Editing a minibinder against a DUF2141 protein

The target is a DUF2141 domain-containing protein from Sphingomonadales.

Target sequence: MSKFVSGLLAAALLTAGSTAEAMGRVIPNDLSNCRSGPSTLVQIDGIKTSSGKIRVQSYRGTSADWLEKGRWLARIEVPARAGSMTVCVPLPEAGVYGIAVRHDVNGNGKTDISKDGGGMSNNPGINIFNLGKPSYKKTAFSVGDAPRTISITMKYM

Starting binder: QDFFDAEEFISLLRKLKNSDDPEEQEDLMEEIQEIIKAARRRERASGDGGSFESALEDLFSNNPEVKELLKFVAYFIFVYNINQ

Modelled complex:
């Protein structure tokens, strides 16, 4: 006669179906995950201040996914350090990806567009013709079965 | 034929630059992005690649202030898109 766990597990299973959005995983910055396999070691420079948090998000390098709400694969957040920081982004397989970096300067998780900073893989120009949103073609880069190191320079107003 | 109303567009850019209200900033950015999206759609329908860029160049060649305004607003849109 099984008395175990029927009510709580059933409730948990019923709520799991509400996450139909393609939101990725929130993971810690663990540099050991960039020693082998598909991954990107992101060297971030030009961090203006040590206030707040640095957020790194990976996307598949396609028009459907790049900078689309809820389409990021992994999100890593770390306390900000002025100057330079290194963040490891594990990737699910060899392929084409884009990376966006955000500096949430007041650290409250809310957007402060006038104070926050940003950066993107390949360091595309921000100009009047792309109006701040470079296409995935400008930010995409390839990763094989081994770690790849890239540099991203932060931009602030 | 204009792809967008230049006076309306410049007015929205100025409002965004001068806004301190996050909700207003988001509404203005969405409105600006819809104007751009419509202009790009019209460009594709006409088969005239690059005509949006030409319209922007005409705009700021006649209005030196607008070039600096566009650079500033491009930065706002950049930060907005990476904060999603």
């Amino acid at each position: 006669m099984s008395k175990f766990v029927s009510g709580l597990l059933a409730a948990a299973l019923l709520t799991a179906g509400s996450t139909a959005e393609a939101m990725g995983r929130v993971i810690p910055n663990d540099l050991s995950n960039c020693r082998s396999g598909p991954s990107t070691l992101v060297q971030i420079d030009g961090i203006k201040t040590s206030s707040g948090k640095i957020r790194v998000q990976s996307y598949r390098g396609t028009s459907a996914d790049w900078l689309e709400k809820g389409r990021w694969l992994a999100r890593i957040e770390v306390p900000a350090r002025a100057g330079s920081m290194t963040v490891c982004v594990p990737l699910p397989e060899a392929g084409v990806y884009g990376i966006a970096v955000r500096h949430d300067v007041n650290g409250n998780g809310k957007t402060d567009i006038s104070k926050d900073g940003g950066g993107m893989s390949n360091n595309p120009g921000i100009n009047i013709f792309n109006l701040g949103k470079p296409s995935y073609k400008k930010t995409a880069f390839s990763v094989g079965d081994a770690p790849r190191t890239i540099s991203i320079t932060m931009k602030y107003m | 034929q204009d792809f967008f109303d230049a006076e309306e567009f410049i007015s929205l850019l100025r409002k965004l630059k001068n806004s301190d209200d996050p909700e207003e900033q988001e509404d203005l950015m969405e409105e600006i992005q819809e104007i751009i999206k419509a202009a790009r759609r019209r460009e594709r329908a006409s088969g005239d690649g690059g005509s949006f860029e030409s319209a922007l160049e005409d705009l700021f060649s006649n209005n030196p202030e607008v070039k600096e305004l566009l650079k500033f607003v491009a930065y706002f849109i950049f930060v907005y898109n990476i904060n999603q």

All structures here are computed, and every verdict on binding is a prediction from a modeled interface rather than a measurement.

Round 1 applies E53Q, L70E and V79P to the starting binder, our first reference. The original residues touch the target's Phe129, Ile128 and Ile113, respectively. The set is predicted to be strongly deleterious, and no reliable bound arrangement emerges. Proline probably disrupts helix 4, and glutamate suits a hydrophobic neighbor poorly, though neither is tested alone.

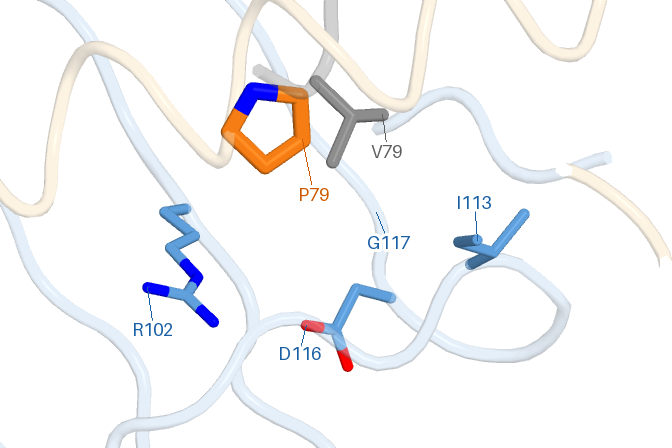
V79P near the target's Arg102, Ile113, Asp116 and Gly117, with the old side chain gray, the new one orange and target residues blue. Dashes in these pictures mark polar contacts in a single prediction; the text counts only contacts that most of the models share.

Round 2 tries F78M in helix 4, where phenylalanine lies against the target's Gly118, Gly119, Met120, Ile126 and Gly132. This edit is predicted to be beneficial and enters the reference. Methionine keeps all these neighbors except Gly119, and the binder's Ile36 and Val73 now reach the target's Ile128. A flexible chain may fit this glycine-rich surface better than a rigid ring.

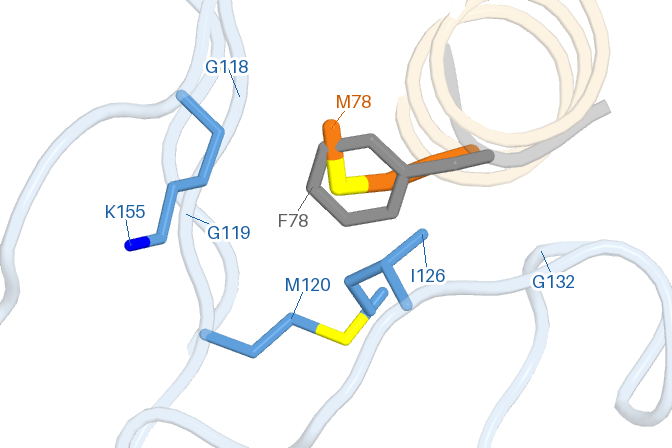
F78M with the target's Gly118, Met120, Ile126 and Gly132.

Round 3 pairs Y80M with N81M. Tyr80 rests on the target's Ile113, while Asn81 only grazes Leu67 and Leu131 through Lys133. The prediction is deleterious. Met80 shifts to the target's Thr111 and Met81 meets Leu67 and Lys133, but the binder's Val73 and Phe76 lose contacts, suggesting that helix 4 sits less well.

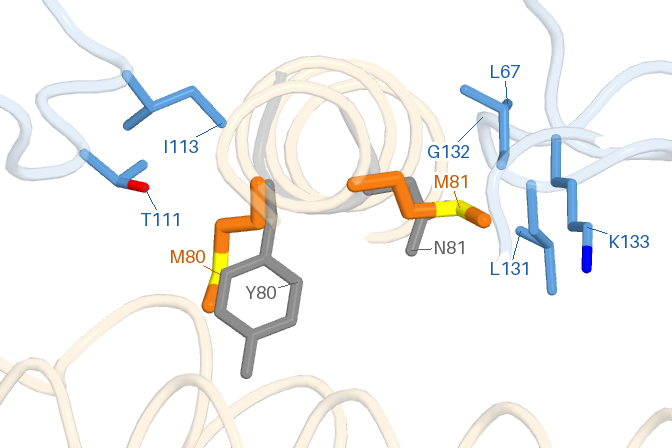
Y80M and N81M with the target's Leu67, Thr111, Ile113 and Lys133.

In round 4, L56M and F72K replace residues touching the target's Phe129 and Met157, respectively. Together they are predicted to be deleterious. Both keep their partners, but the binder's Ile36 and Val73 leave the target's Ile128. Putting a charge beside nonpolar Met157 may contribute.

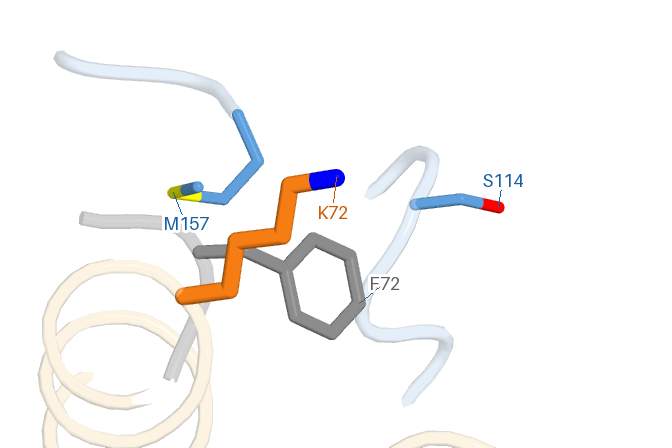
F72K with the target's Ser114 and Met157.

Round 5 combines Y75H and Y80K. Tyr75 contacts the target's Ile126, Lys155, Tyr156 and Met157, and Tyr80 contacts Ile113. A deleterious effect is predicted. Lys80 stays on the target's Ile113, while His75 hydrogen-bonds to the Asp116 backbone but gives up Ile126 and Lys155. The bond may not repay the lost packing.

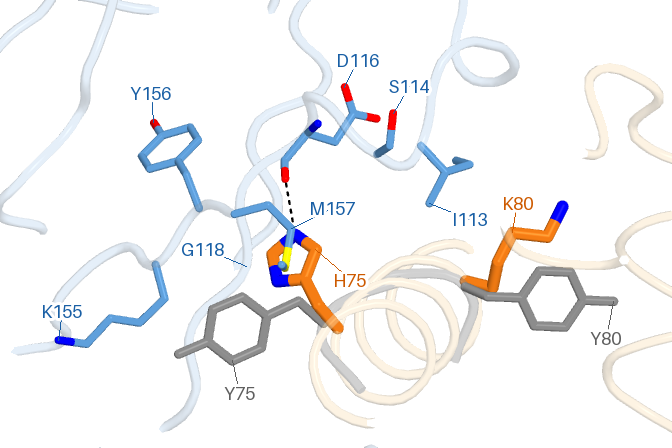
Y75H and Y80K with the target's Ile113, Asp116, Tyr156 and Met157.

Round 6 makes A39V, F72Y and I82L. Ala39 has no lasting target contact, and Phe72 touches the target's Met157. Ile82 sits against the target's Ala100, Val101 and Met120, with its backbone hydrogen-bonded to Gln57. The trio is predicted to be neutral, so the reference stands. Val39 remains off the interface, Tyr72 keeps an aromatic ring on the target's Met157, and Leu82 moves to Arg102, apparently an even trade.

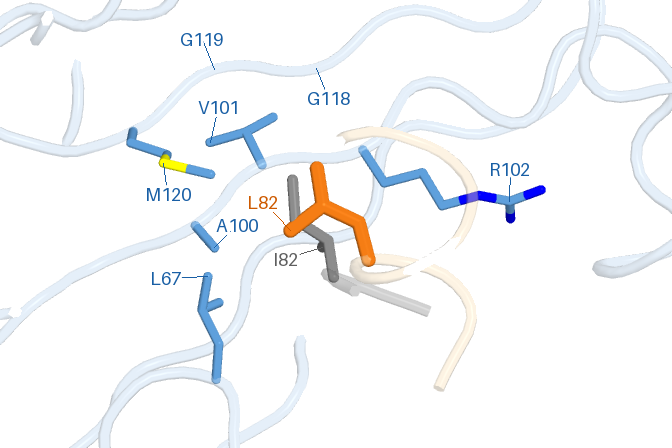
I82L with the target's Ala100, Val101, Arg102 and Met120.

Round 7 tests R40H and L70I. Arg40 hydrogen-bonds to the backbone of the target's Phe129, and Leu70 touches Ile128. These edits are predicted to be deleterious. Both interactions survive, and although the binder's Ala74 leaves the target's Ile126, the contacts offer no clear explanation.

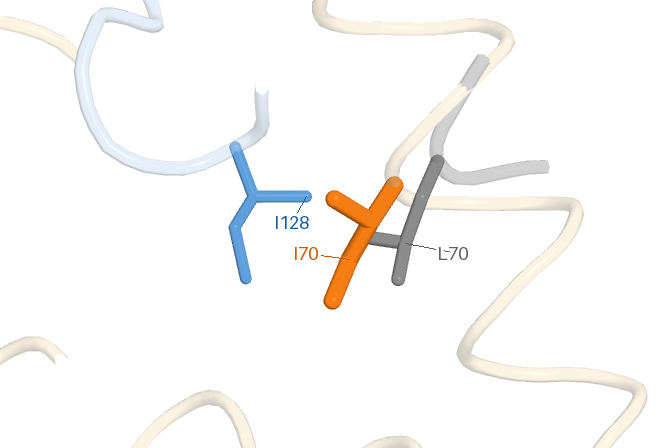
L70I with the target's Ile128.

Round 8 isolates I82L, again replacing the residue against the target's Ala100, Val101 and Met120. Alone, it is predicted to be neutral and is set aside. Leucine once more turns to the target's Arg102, so this position seems to accept either hydrophobic shape.

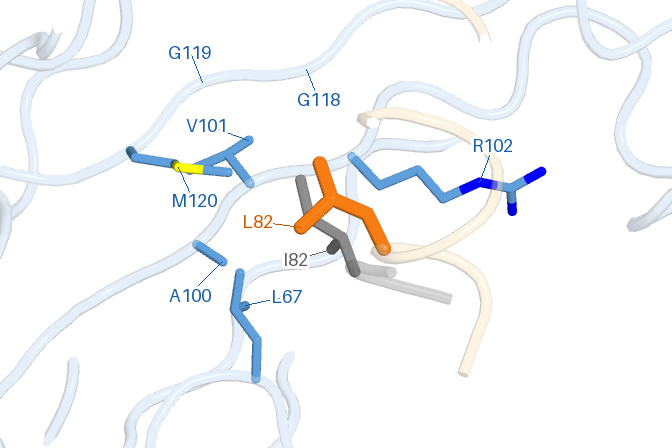
I82L alone, with the target's Ala100, Val101, Arg102 and Met120.

Round 9 isolates Y75H, removing the tyrosine that spans the target's Ile126 and Lys155 through Met157. The edit is predicted to be deleterious. Histidine again bonds to the target's Asp116 backbone, but it covers less surface, and the binder's Ala74, Phe76 and Val79 also lose contacts. With these neighbors, the larger ring seems to fit better.

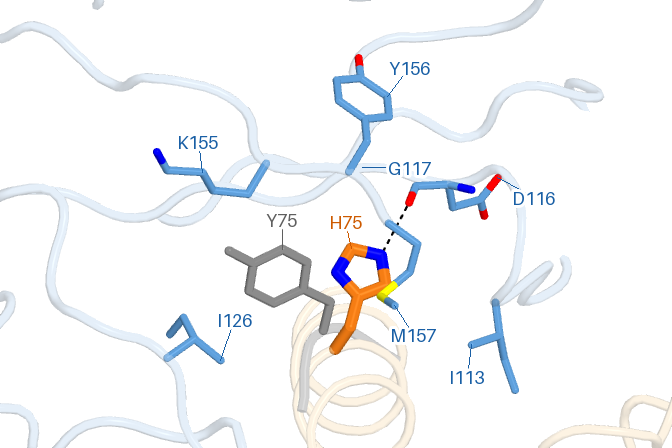
Y75H with the target's Asp116, Ile126, Tyr156 and Met157.

Round 10 couples Y75H with F76A. Tyr75 has the same partners as before, and Phe76 touches the target's Ile113, Ser114 and Met157. The pair is predicted to be beneficial, and both edits join the reference. His75 bonds to the target's Asp116 backbone, Ala76 keeps only Ile113, and the binder's Leu16, Gln25 and Met29 close around that isoleucine. Removing the phenyl ring plausibly makes room for them. Comparison with round 9 credits F76A, but leaves open whether histidine helps alongside it.

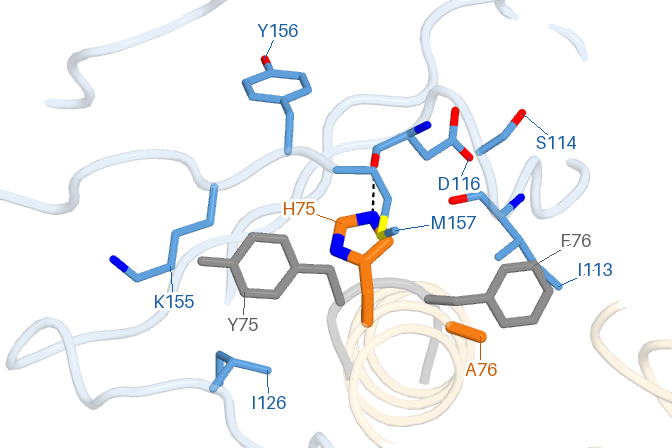
Y75H and F76A with the target's Ile113, Ser114, Asp116 and Met157.

Round 11 introduces L70A, I82L and Q84N. Leu70 touches the target's Ile128, and Ile82 lies on Ala100 through Arg102. In the binder's tail, Gln84 touches the target's Lys69 and hydrogen-bonds through its backbone to Gly70 and Trp72. The combination is predicted to be beneficial and becomes the reference. Ala70 retains the target's Ile128, Leu82 meets Arg102 and Gly118, and Asn84 bonds to the Leu67 backbone. The binder's Gln33, Ile36 and Lys37 gain contacts with the target's Ile128 or Leu131, perhaps because alanine lets helix 2 approach. No single edit can be credited.

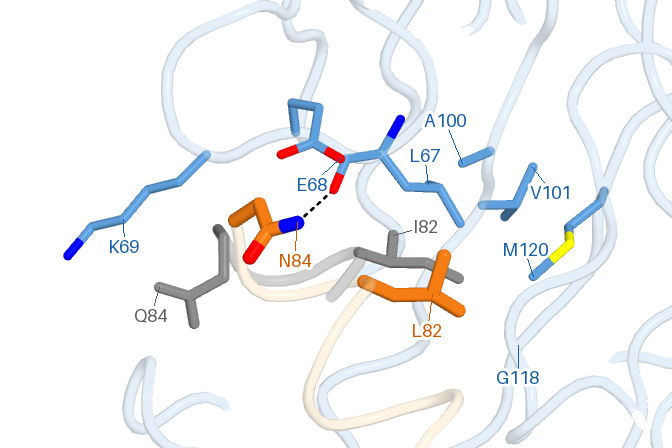
I82L and Q84N with the target's Leu67, Lys69, Ala100 and Gly118.

In round 12, F60L and I77L change residues touching the target's Ile128 and Leu131, respectively. The predicted effect is beneficial, and both are carried forward. Leu60 switches to the target's Phe129, and Leu77 stays on Leu131. The binder's Asn81 reaches the target's Lys133, and Asn84 bonds to Gln57. Reshaping these side chains while keeping them hydrophobic may improve the overall fit.

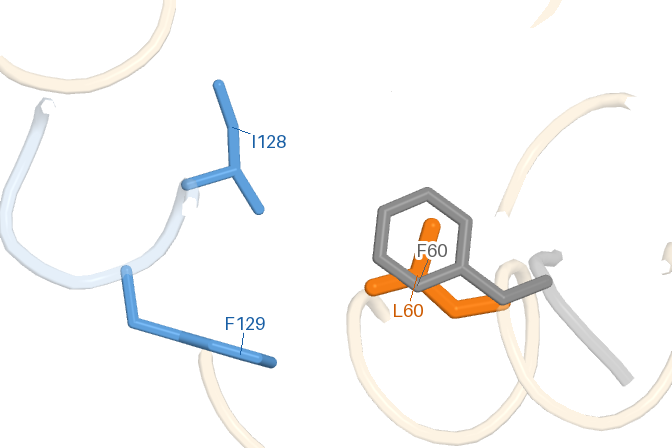
F60L with the target's Ile128 and Phe129.

Round 13 applies M29K and V79L. Met29 contacts the target's Ile113, and Val79 nestles among Thr111, Ile113, Asp116 and Gly117. This pair is predicted to be strongly deleterious. Leu79 keeps its neighbors, but Lys29 has no stable contact, and the binder's Leu16 and Gln25 also leave the target's Ile113. Added charge, added bulk or both probably break up the cluster around it.

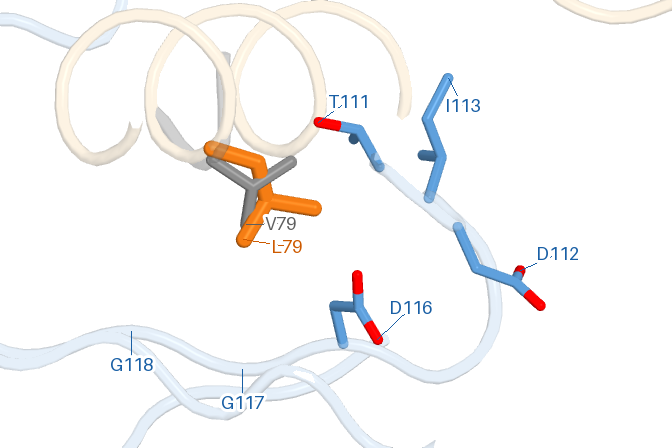
V79L with the target's Thr111, Ile113, Asp116 and Gly117.

Round 14 makes K37R and A74L, where lysine touches the target's Leu131 and alanine touches Ile126 and Asn127. The prediction is strongly deleterious. Arg37 only brushes the target's Leu131. Leu74 keeps alanine's partners, but the binder's Leu16 and Met29 leave the target's Ile113, and Leu60 leaves Phe129. A bulky residue in a tight spot may be displacing the binder.

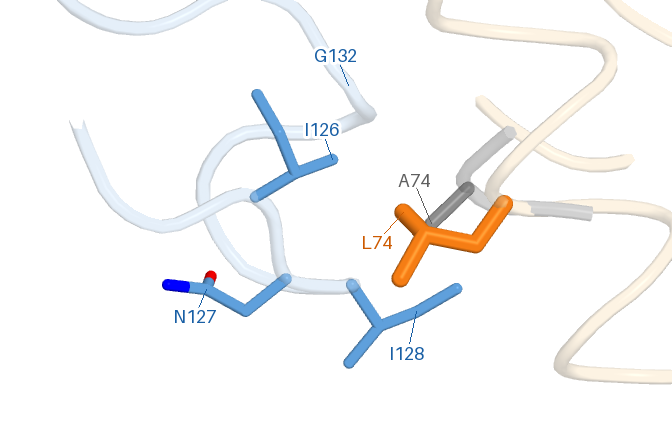
A74L with the target's Ile126, Asn127 and Ile128.

Round 15 combines P22E, A74G and Y80K. Pro22 has no persistent target contact, Ala74 touches the target's Ile126 and Asn127, and Tyr80 now just skims Thr111. The set is predicted to be neutral and is not adopted. All the new residues make only faint contacts, while the binder's Asn81 bonds to the target's backbone at Leu131 and Gly132, possibly offsetting lost packing.

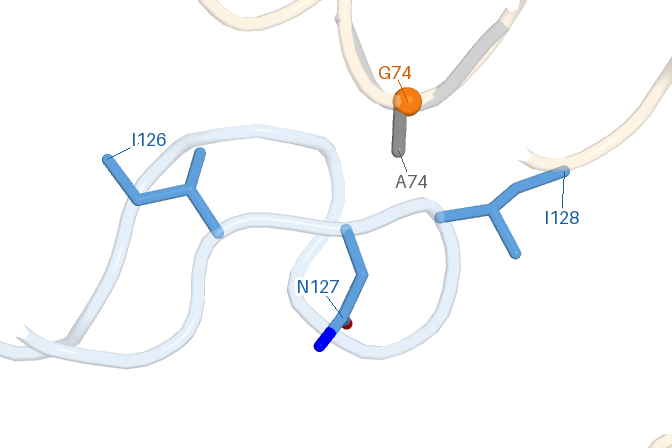
A74G with the target's Ile126, Asn127 and Ile128.

Round 16 tries P22E with R44A, both at helix 2 positions without regular target contact. A neutral result is predicted, leaving the reference unchanged. Glu22 grazes the target's Lys110 and Ala44 stays clear, so these sites are probably too peripheral to matter much.

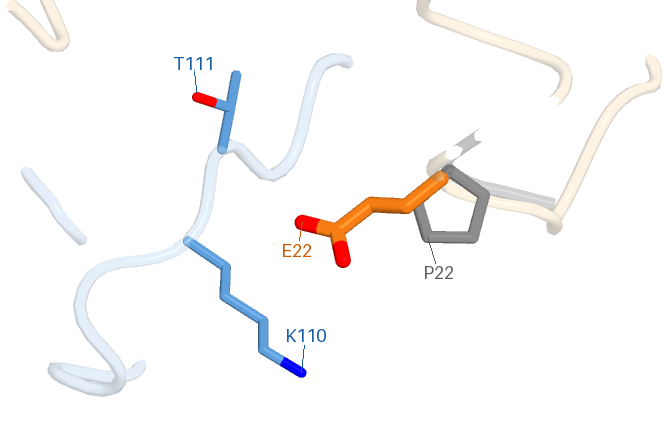
P22E with the target's Lys110 and Thr111.

Round 17 brings I32L, E57K and N81Q. Ile32 is off the interface, Glu57 touches the target's Phe129, and Asn81 touches Lys133. Together they are predicted to be deleterious. Leu32 stays clear, Lys57 keeps the target's Phe129, and Gln81 adds a bond to the Leu131 backbone. However, the binder's Val79 leaves the target's Ile113 and Gly117, and Asn83 loses its bond to Gly109, which may outweigh the gain.

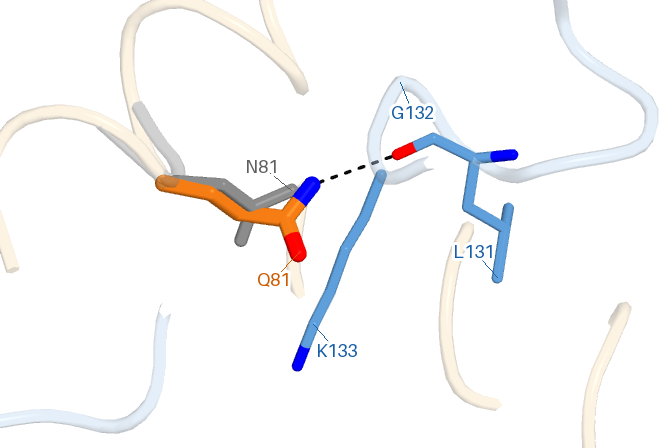
N81Q with the target's Leu131, Gly132 and Lys133.

Round 18 tests L56K in helix 3, where leucine lies against the target's Phe129. It is predicted to be neutral and is not kept. Lysine maintains the contact, presumably through the nonpolar stretch of its side chain.

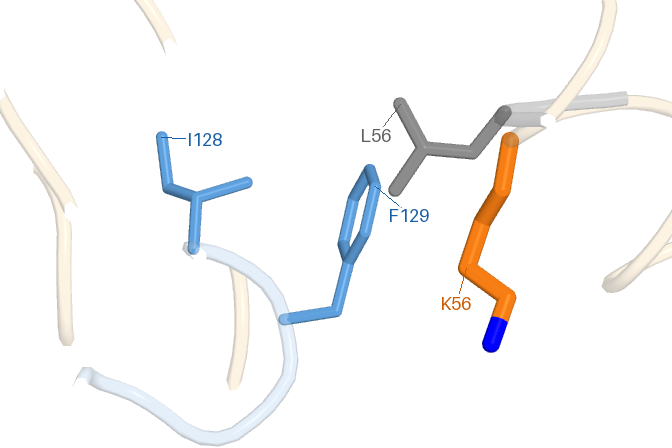
L56K with the target's Ile128 and Phe129.

The best design is the round 12 reference, carrying F60L, L70A, Y75H, F76A, I77L, M78 in place of Phe78, I82L and Q84N. It is predicted to bind far better than the starting design, with a confidently modeled interface.

Final binder: QDFFDAEEFISLLRKLKNSDDPEEQEDLMEEIQEIIKAARRRERASGDGGSFESALEDLLSNNPEVKELAKFVAHALMVYNLNN

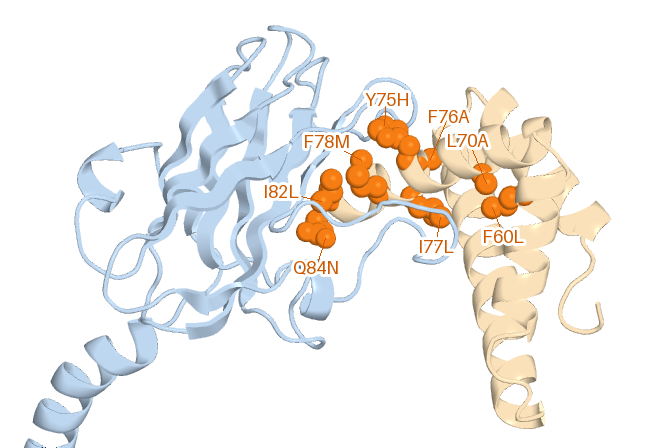
The final complex, with the target pale blue, the binder pale orange and side chains that differ from the start as orange spheres.

For this target, the predictions favor a closely fitted, largely hydrophobic helix 4. Its Met78 covers the target's Gly118, Ile126 and Gly132, with Val79 beside Ile113 and leucine or isoleucine at binder position 82. Small residues at binder positions 70, 74 and 76 appear to let the other helices close in: Leu16, Gln25 and Met29 on the target's Ile113, and Ile36, Lys37 and Leu60 on its Ile128, Phe129 and Leu131.

Polar anchors complete the modeled interface. The binder's Arg40 bonds to the target's Phe129 backbone and His75 to its Asp116 backbone, although histidine is favored only in designs with Ala76. In the tail, Asn83 bonds to the target's Arg55, Arg102 and Thr111, and Asn84 to its Gln57 and Tyr59.

The predictions argue against proline in helix 4, extra bulk at binder positions 74 and 79, and charge at 29, 70 or 72, though each of these was tested only alongside other edits. They also suggest avoiding a new hydrogen bond that comes at the cost of nearby packing.